Engineer: The target is a PIN domain-containing protein from Bacteroidales.

Target sequence: MKKVFLDTNVVLDYYLDREGFSDDAEAILAYGYNQGCLLYVSSLTYANMAYIGRKKFPGEAIYAVLASLFEFAEIASVDSNAVKSAVTLQAKDFEDALQYFSAKAIGVDCIVTRNVKDFPFSELQVLTPKDFLAHYAVK

Starting binder: MSPQVKRMIDIMYEIIDASIYMPEDIKESLRRDVEELGGNSDNQPSLLRKILRTAMEATAAAQ

The predicted pose of the binder on its target:
Amino acid sequence: MKKVFLDTNVVLDYYLDREGFSDDAEAILAYGYNQGCLLYVSSLTYANMAYIGRKKFPGEAIYAVLASLFEFAEIASVDSNAVKSAVTLQAKDFEDALQYFSAKAIGVDCIVTRNVKDFPFSELQVLTPKDFLAHYAVK
Amino acid sequence: MSPQVKRMIDIMYEIIDASIYMPEDIKESLRRDVEELGGNSDNQPSLLRKILRTAMEATAAAQ
Repeated sequence: MKKVFLDTNVVLDYYLDREGFSDDAEAILAYGYNQGCLLYVSSLTYANMAYIGRKKFPGEAIYAVLASLFEFAEIASVDSNAVKSAVTLQAKDFEDALQYFSAKAIGVDCIVTRNVKDFPFSELQVLTPKDFLAHYAVK
Repeated sequence: MSPQVKRMIDIMYEIIDASIYMPEDIKESLRRDVEELGGNSDNQPSLLRKILRTAMEATAAAQ
């Protein structure tokens, strides 16, 4: 089964109901939930969700939202090796480098992100949500 | 049910039950959807999105 890493912004597109993006994000989560692939997110995704999502999901609601993601995706740890690798890489976006090295460490087959250019350093295949769905969901 | 899913479901019921803004018919609809979410649904991302939208819309209408 293919291992697919989701960029934090794709996860946020779903939970924040971002216009123009949330339908594709939902379709990807549904594809993984129905065992079409194994979805992964970084542990950093949870920190970003809690920080960015607290306005929309105040009080205890954010914790229900965070817990729901356990059902949709496995967690790739951002560990010391990922941090050291990201610092060494000196990428323009340090958070994207952290996500990348967490994904690489667990052997994902591809990364899904809205902007492929955010991962210019990737040795892994990088797809937009639309390209991912067209390639896999058509079968 | 995993302990994490159970905690999620419990939080959702607590929010629904405590709301002073939601009409009772909306609360009943949400409780049915939350019960389905805790079970074996083959479209859980769509169901959760519906729950989140319904709760947010009901809260916004009260403001």

Analyst: All structures and binding changes here are computed, with no measurement to confirm them.

Engineer: With Pro45→Val and Met56→Leu, does the binder hold the target more tightly or more loosely?

Analyst: About as tightly, by prediction, so the start remains the running best. On binder helix 3, Val45 keeps proline's backbone hydrogen bond to target Tyr14 and its largely hydrophobic surroundings. Leu56 adds target Phe57, while binder Met12 loses target Ala64. Both swaps preserve nonpolar character, which may explain the tolerance.

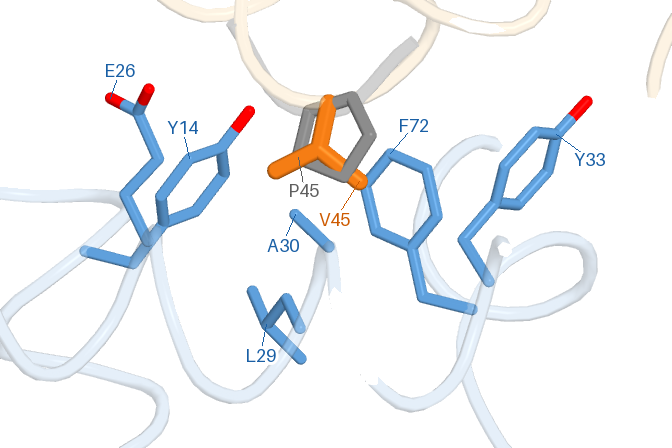
Pro45→Val near target Tyr14, Tyr33 and Phe72, with the old side chain gray, the new one orange and target residues blue. Only one of the repeated predictions is pictured each time, with dashes for its possible hydrogen bonds; the text counts only contacts that most of the models share.

Engineer: Do Ile11→Met and Pro45→Asp cost us any binding?

Analyst: Yes, a large predicted loss, with no reliable placement of the binder. Ile11, on helix 1, lay against target Glu60, Tyr63 and Ala64. Aspartate would bring charge among the target's Tyr14, Leu29 and Phe72, a plausible problem, though either swap could contribute.

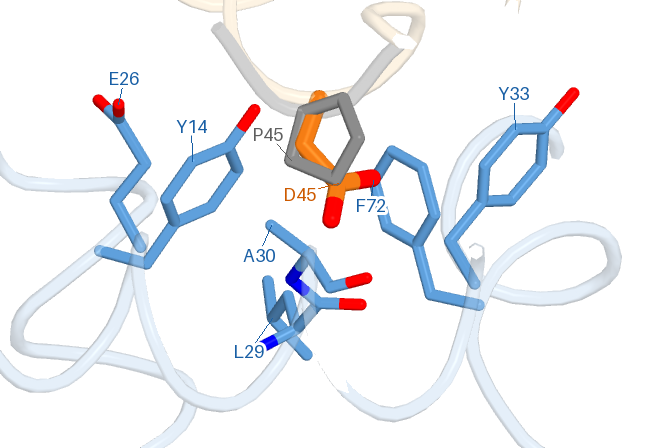
Pro45→Asp laid onto the earlier pose, near target Tyr14, Leu29 and Phe72.

Engineer: Imagine the running best with Asp42→Lys and Arg49→Leu. How does affinity compare?

Analyst: Predicted affinity is far lower, and no convincing complex emerges. Binder Asp42 made a backbone hydrogen bond to target Asn34. Arg49 formed salt bridges with target Asp17, Asp23 and Glu26 and a hydrogen bond to Ser22. Leucine can make none of those, so it is the likelier cause.

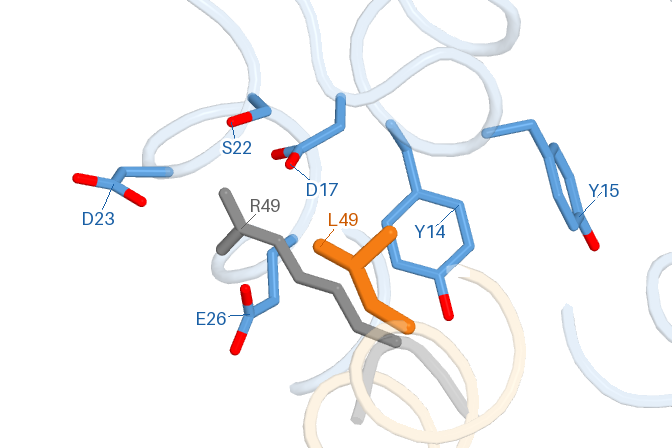
Arg49→Leu beside target Asp17, Ser22, Asp23 and Glu26.

Engineer: If Ile11→Val and Leu48→Tyr go in, is the complex more or less stable?

Analyst: Much less stable in the prediction, with the binder's position uncertain. Valine shortens a helix 1 contact. Leu48 sat against target Tyr14 and Phe72, where a rigid, polar-tipped ring may fit poorly.

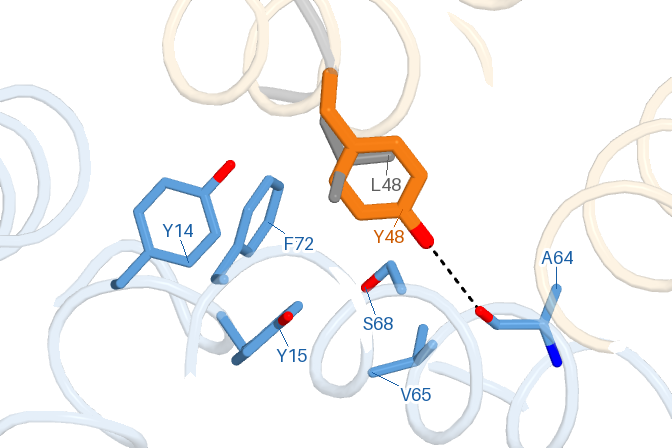
Leu48→Tyr near target Tyr14, Tyr15 and Phe72.

Engineer: Which way does binding move with Ala18→Asp and Met56→Gln?

Analyst: Upward, by prediction, and this becomes the running best. Gln56 keeps methionine's contact with target Lys56, and its amide adds a hydrogen bond to that residue's backbone. Binder position 18 has no consistent target contact before or after. That points toward glutamine, although the swaps come together.

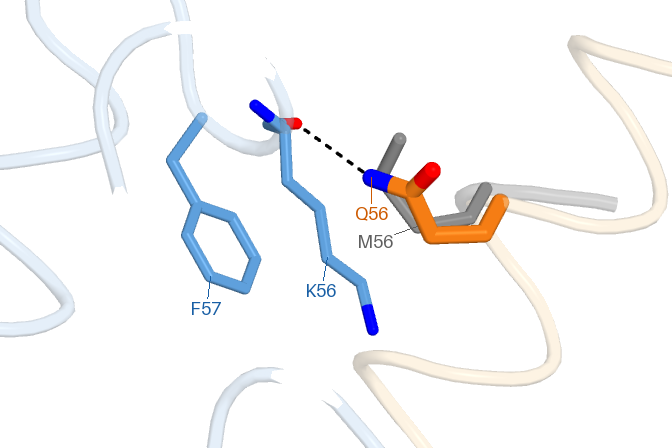
Met56→Gln beside target Lys56 and Phe57.

Engineer: Is binding tighter or looser with Asn40→Asp and Gln44→His?

Analyst: Looser, as modelled. Binder position 40, in a loop, makes no steady target contact either way. His44 keeps glutamine's contacts with target Tyr33 and Phe72, adds Glu71 and hydrogen-bonds to Tyr33. Meanwhile, binder Gln56 loses its hydrogen bond, which may outweigh those gains.

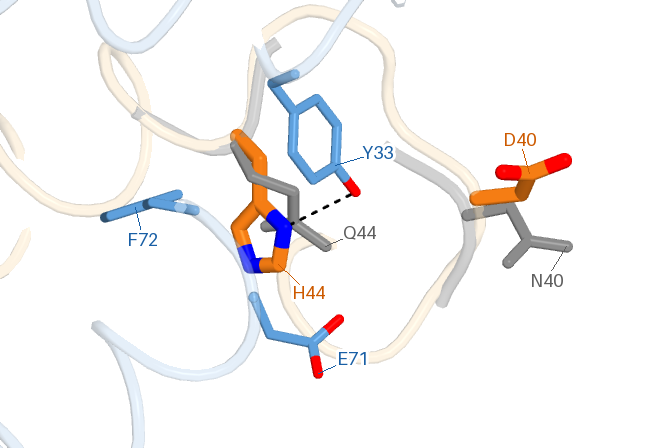
Gln44→His and Asn40→Asp, with target Tyr33, Glu71 and Phe72.

Engineer: Is there a cost to Ile11→Leu with Arg53→Ser?

Analyst: Yes, predicted binding falls. Leu11 touches the same target residues as isoleucine. On helix 3, Ser53 gives up arginine's salt bridge to target Asp17 and offers no replacement, probably because it is too short.

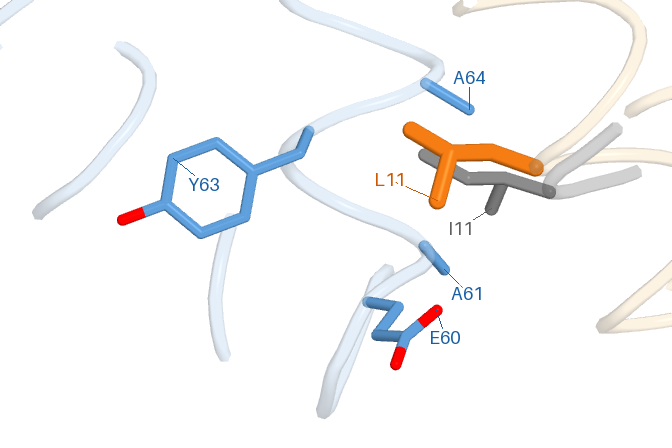
Ile11→Leu against target Glu60, Tyr63 and Ala64.

Engineer: Suppose only Glu14→Arg and Pro45→Thr change. What happens to affinity?

Analyst: Computed affinity drops sharply, and the binder sits differently. Its Glu14 lay near the like charge of target Glu60, but Arg14 pairs with target Asp23 and Glu26, previously partners of binder Arg49. Thr45 has no lasting target contact. New salt bridges apparently cannot compensate for losing the original arrangement.

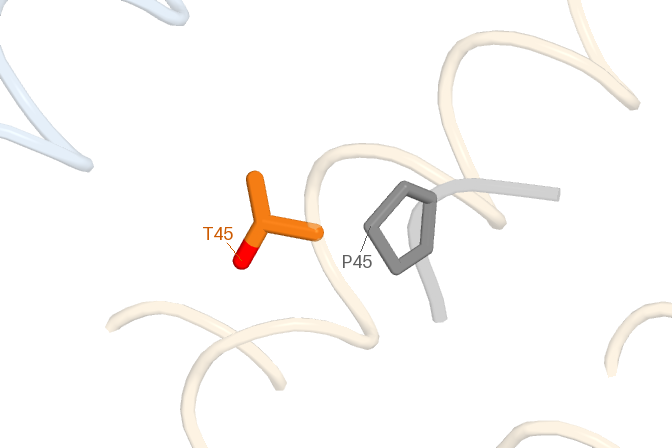
Pro45→Thr with the old binder laid onto the new pose, and no target residue close enough to draw.

Engineer: Would Gln44→Leu and Arg53→Tyr make the complex more or less stable?

Analyst: Far more stable, the prediction says, making this the running best. Leu44 keeps target Tyr33 but leaves Phe72, and Tyr53 rests against target Asp17, so that salt bridge is dispensable here. The binder also shifts: its Gln4 reaches target Tyr33 and the Glu71 backbone, and its Arg7 meets Glu71, while some old helix 1 contacts disappear. The gain may come from this repositioning, and neither swap can take sole credit.

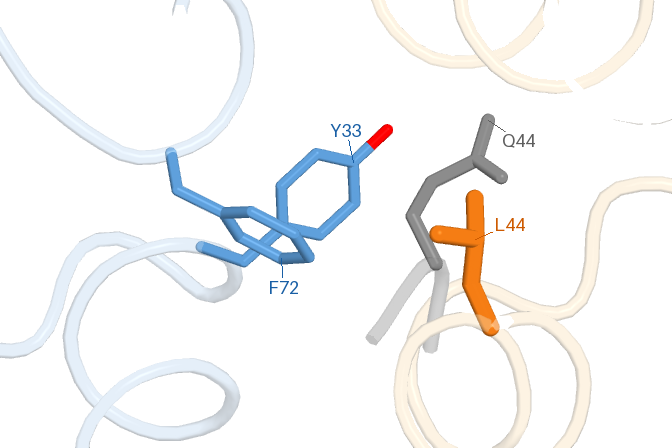
Gln44→Leu beside target Tyr33 and Phe72.

Engineer: Where does binding go with Arg7→Glu and Pro45→Asp?

Analyst: Steeply downward in the prediction, with no dependable pose. Binder Arg7 formed a salt bridge with target Glu71, which glutamate would repel. Asp45 again puts charge where proline met nonpolar groups, here target Ala30 and Phe72.

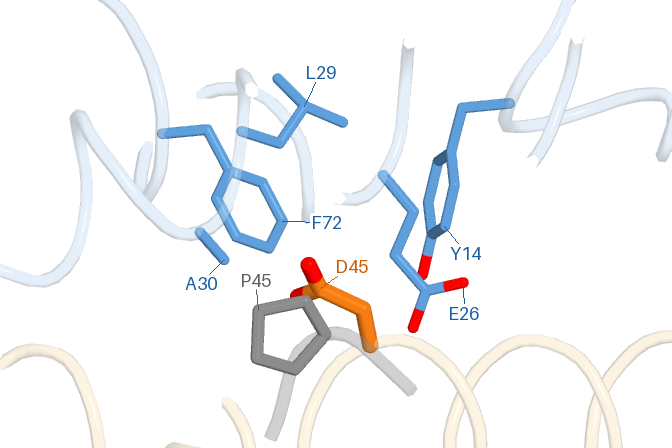
Pro45→Asp near target Tyr14, Glu26, Ala30 and Phe72.

Engineer: Do Met8→Arg and Leu48→Gln tighten or loosen the hold?

Analyst: They are predicted to loosen it. On helix 1, Met8 lay against target Ser68, Glu71 and Phe72, whereas Arg8 bonds to Tyr33 and Glu71. Gln48 hydrogen-bonds to target Ser68 but leaves Tyr14, and binder Gln4 loses its contacts. The polar bonds seem a poor trade for hydrophobic packing.

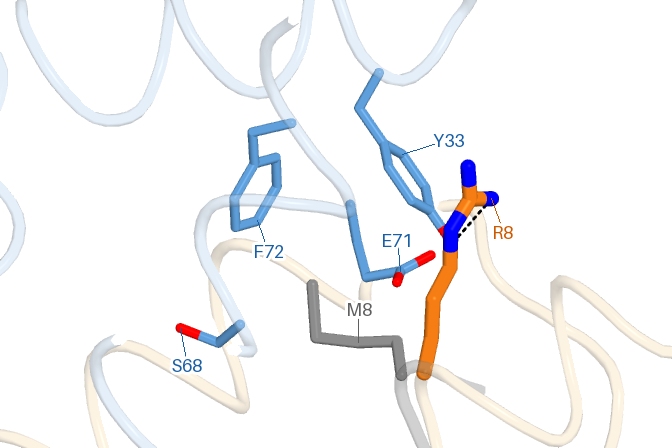
Met8→Arg among target Tyr33, Ser68, Glu71 and Phe72.

Engineer: Do we give up any binding with Pro45→Glu and Leu52→Tyr?

Analyst: A great deal, by prediction, and the binder finds no trustworthy position. Glu45 would bring negative charge near target Phe72 and Glu26. Binder Leu52 nestled among target Tyr14, Tyr15, Phe57 and Val65, a hydrophobic site that tyrosine may overfill.

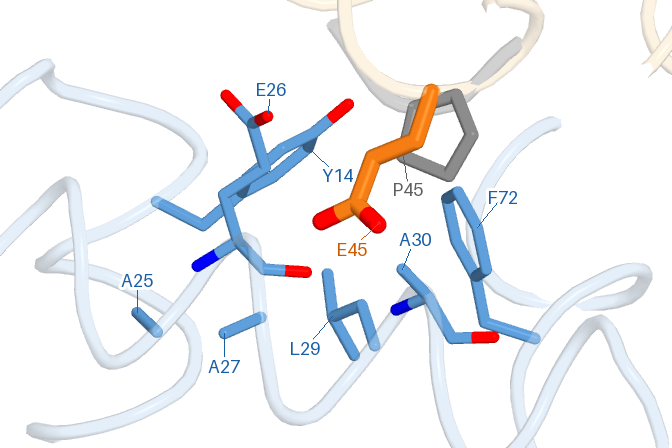
Pro45→Glu laid onto the earlier pose, near target Tyr14, Glu26 and Phe72.

Engineer: Picture a version with Gln4→Trp and Arg49→Asn. How does its affinity compare?

Analyst: Expected affinity is much lower, and the complex is left unresolved. Tryptophan adds bulk where binder Gln4 met target Tyr33 and Glu71. Asparagine, though polar, lacks arginine's reach and charge, so it probably cannot serve the target's acidic cluster.

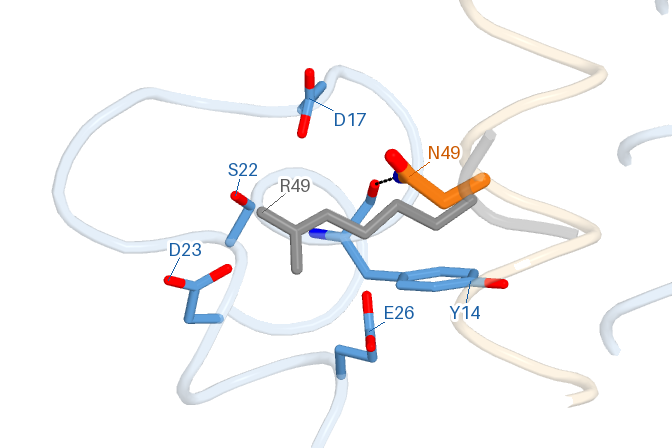
Arg49→Asn beside target Asp17, Asp23 and Glu26.

Engineer: How stable is the complex with Ile11→Leu and Tyr21→Asn?

Analyst: About equally stable as modelled, so the running best stays. Leu11 keeps target Ala67 and Ser68 and adds Ala64. In the binder's loop, Asn21 only grazes target Pro58, where tyrosine packed, and binder Leu52 loses target Tyr14. Small gains and losses may cancel.

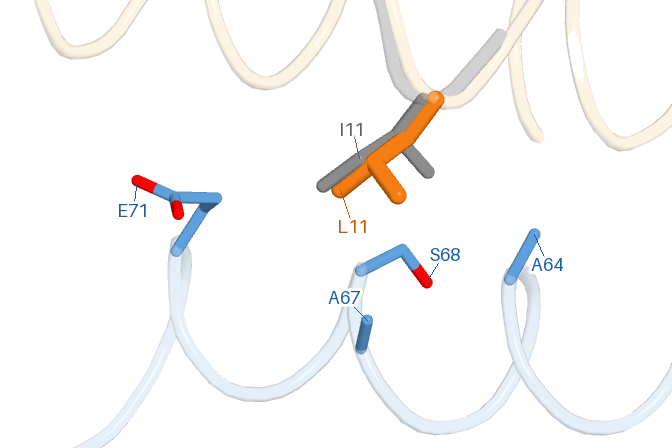
Ile11→Leu near target Ala64, Ala67 and Ser68.

Engineer: In which direction do Gln4→Tyr and Leu48→Phe move binding?

Analyst: Far downward, by prediction. Tyr4 keeps glutamine's contacts. Phe48 adds target Tyr15 and Ser68 to leucine's Tyr14 and Phe72, while binder Pro45 loses Phe72. The ring may crowd its neighbor, but the contacts do not explain so large a fall.

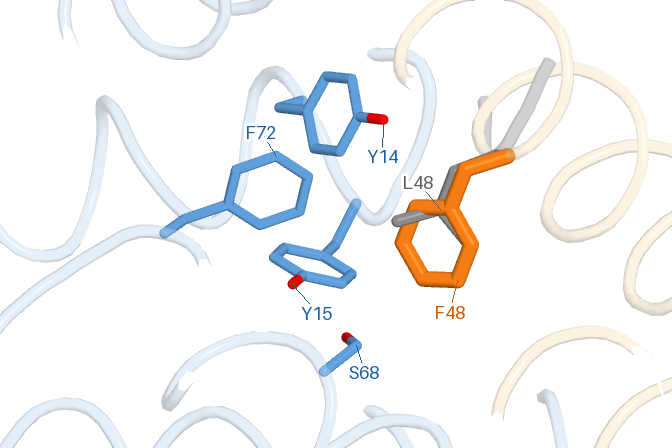
Leu48→Phe among target Tyr14, Tyr15, Ser68 and Phe72.

Engineer: Is the binder tighter or looser with Ile11→Val and Ile15→Phe?

Analyst: Looser, in the prediction. Val11 trades target Ala67 for Ala64. Also on helix 1, Phe15 adds target Phe57 and Ala61 to isoleucine's Ala64 and Val65, but binder Leu52 loses target Tyr14 and Val65. The larger ring may be competing for leucine's space.

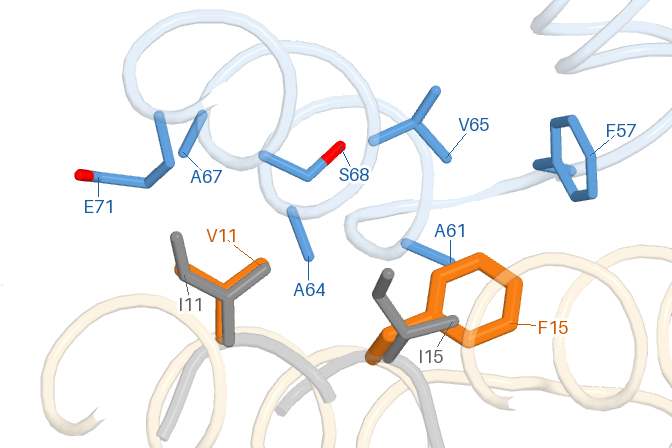
Ile15→Phe and Ile11→Val, with target Phe57, Ala64, Val65 and Ser68.

Engineer: Which design comes out best overall?

Analyst: The one carrying Ala18→Asp, Gln44→Leu, Arg53→Tyr and Met56→Gln, predicted to bind far better than the start.

Final binder: MSPQVKRMIDIMYEIIDDSIYMPEDIKESLRRDVEELGGNSDNLPSLLRKILYTAQEATAAAQ

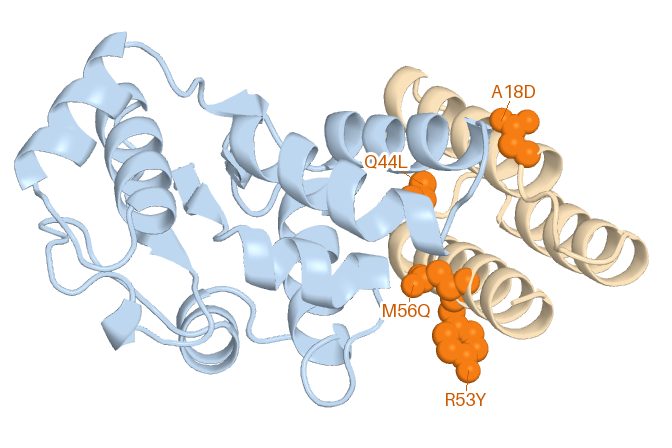
The whole final complex, with the target pale blue, the binder pale orange and side chains that differ from the start as orange spheres.

Engineer: What does this target want from a binder?

Analyst: The predictions favor a compact nonpolar row on binder helix 3: proline or valine at 45 and leucines at 48 and 52, facing target Tyr14, Phe57 and Phe72. Beside it, binder position 49 suits a long, positive arginine reaching target Asp17, Asp23 and Glu26. The favored binder also pairs Leu44 with Tyr53, against target Tyr33 and Asp17 respectively, and uses Gln56 to hydrogen-bond to the target's backbone.

On helix 1, the predictions favor Gln4 and Arg7 toward target Glu71, with medium-sized hydrophobic side chains at 8, 11 and 15. They argue against acidic or polar residues at binder position 45, aromatic rings at 15, 48 or 52, and removing the charge at 49. Every step pairs two swaps, so these preferences remain inferences, but extra contacts repeatedly fail to help when existing ones are disturbed.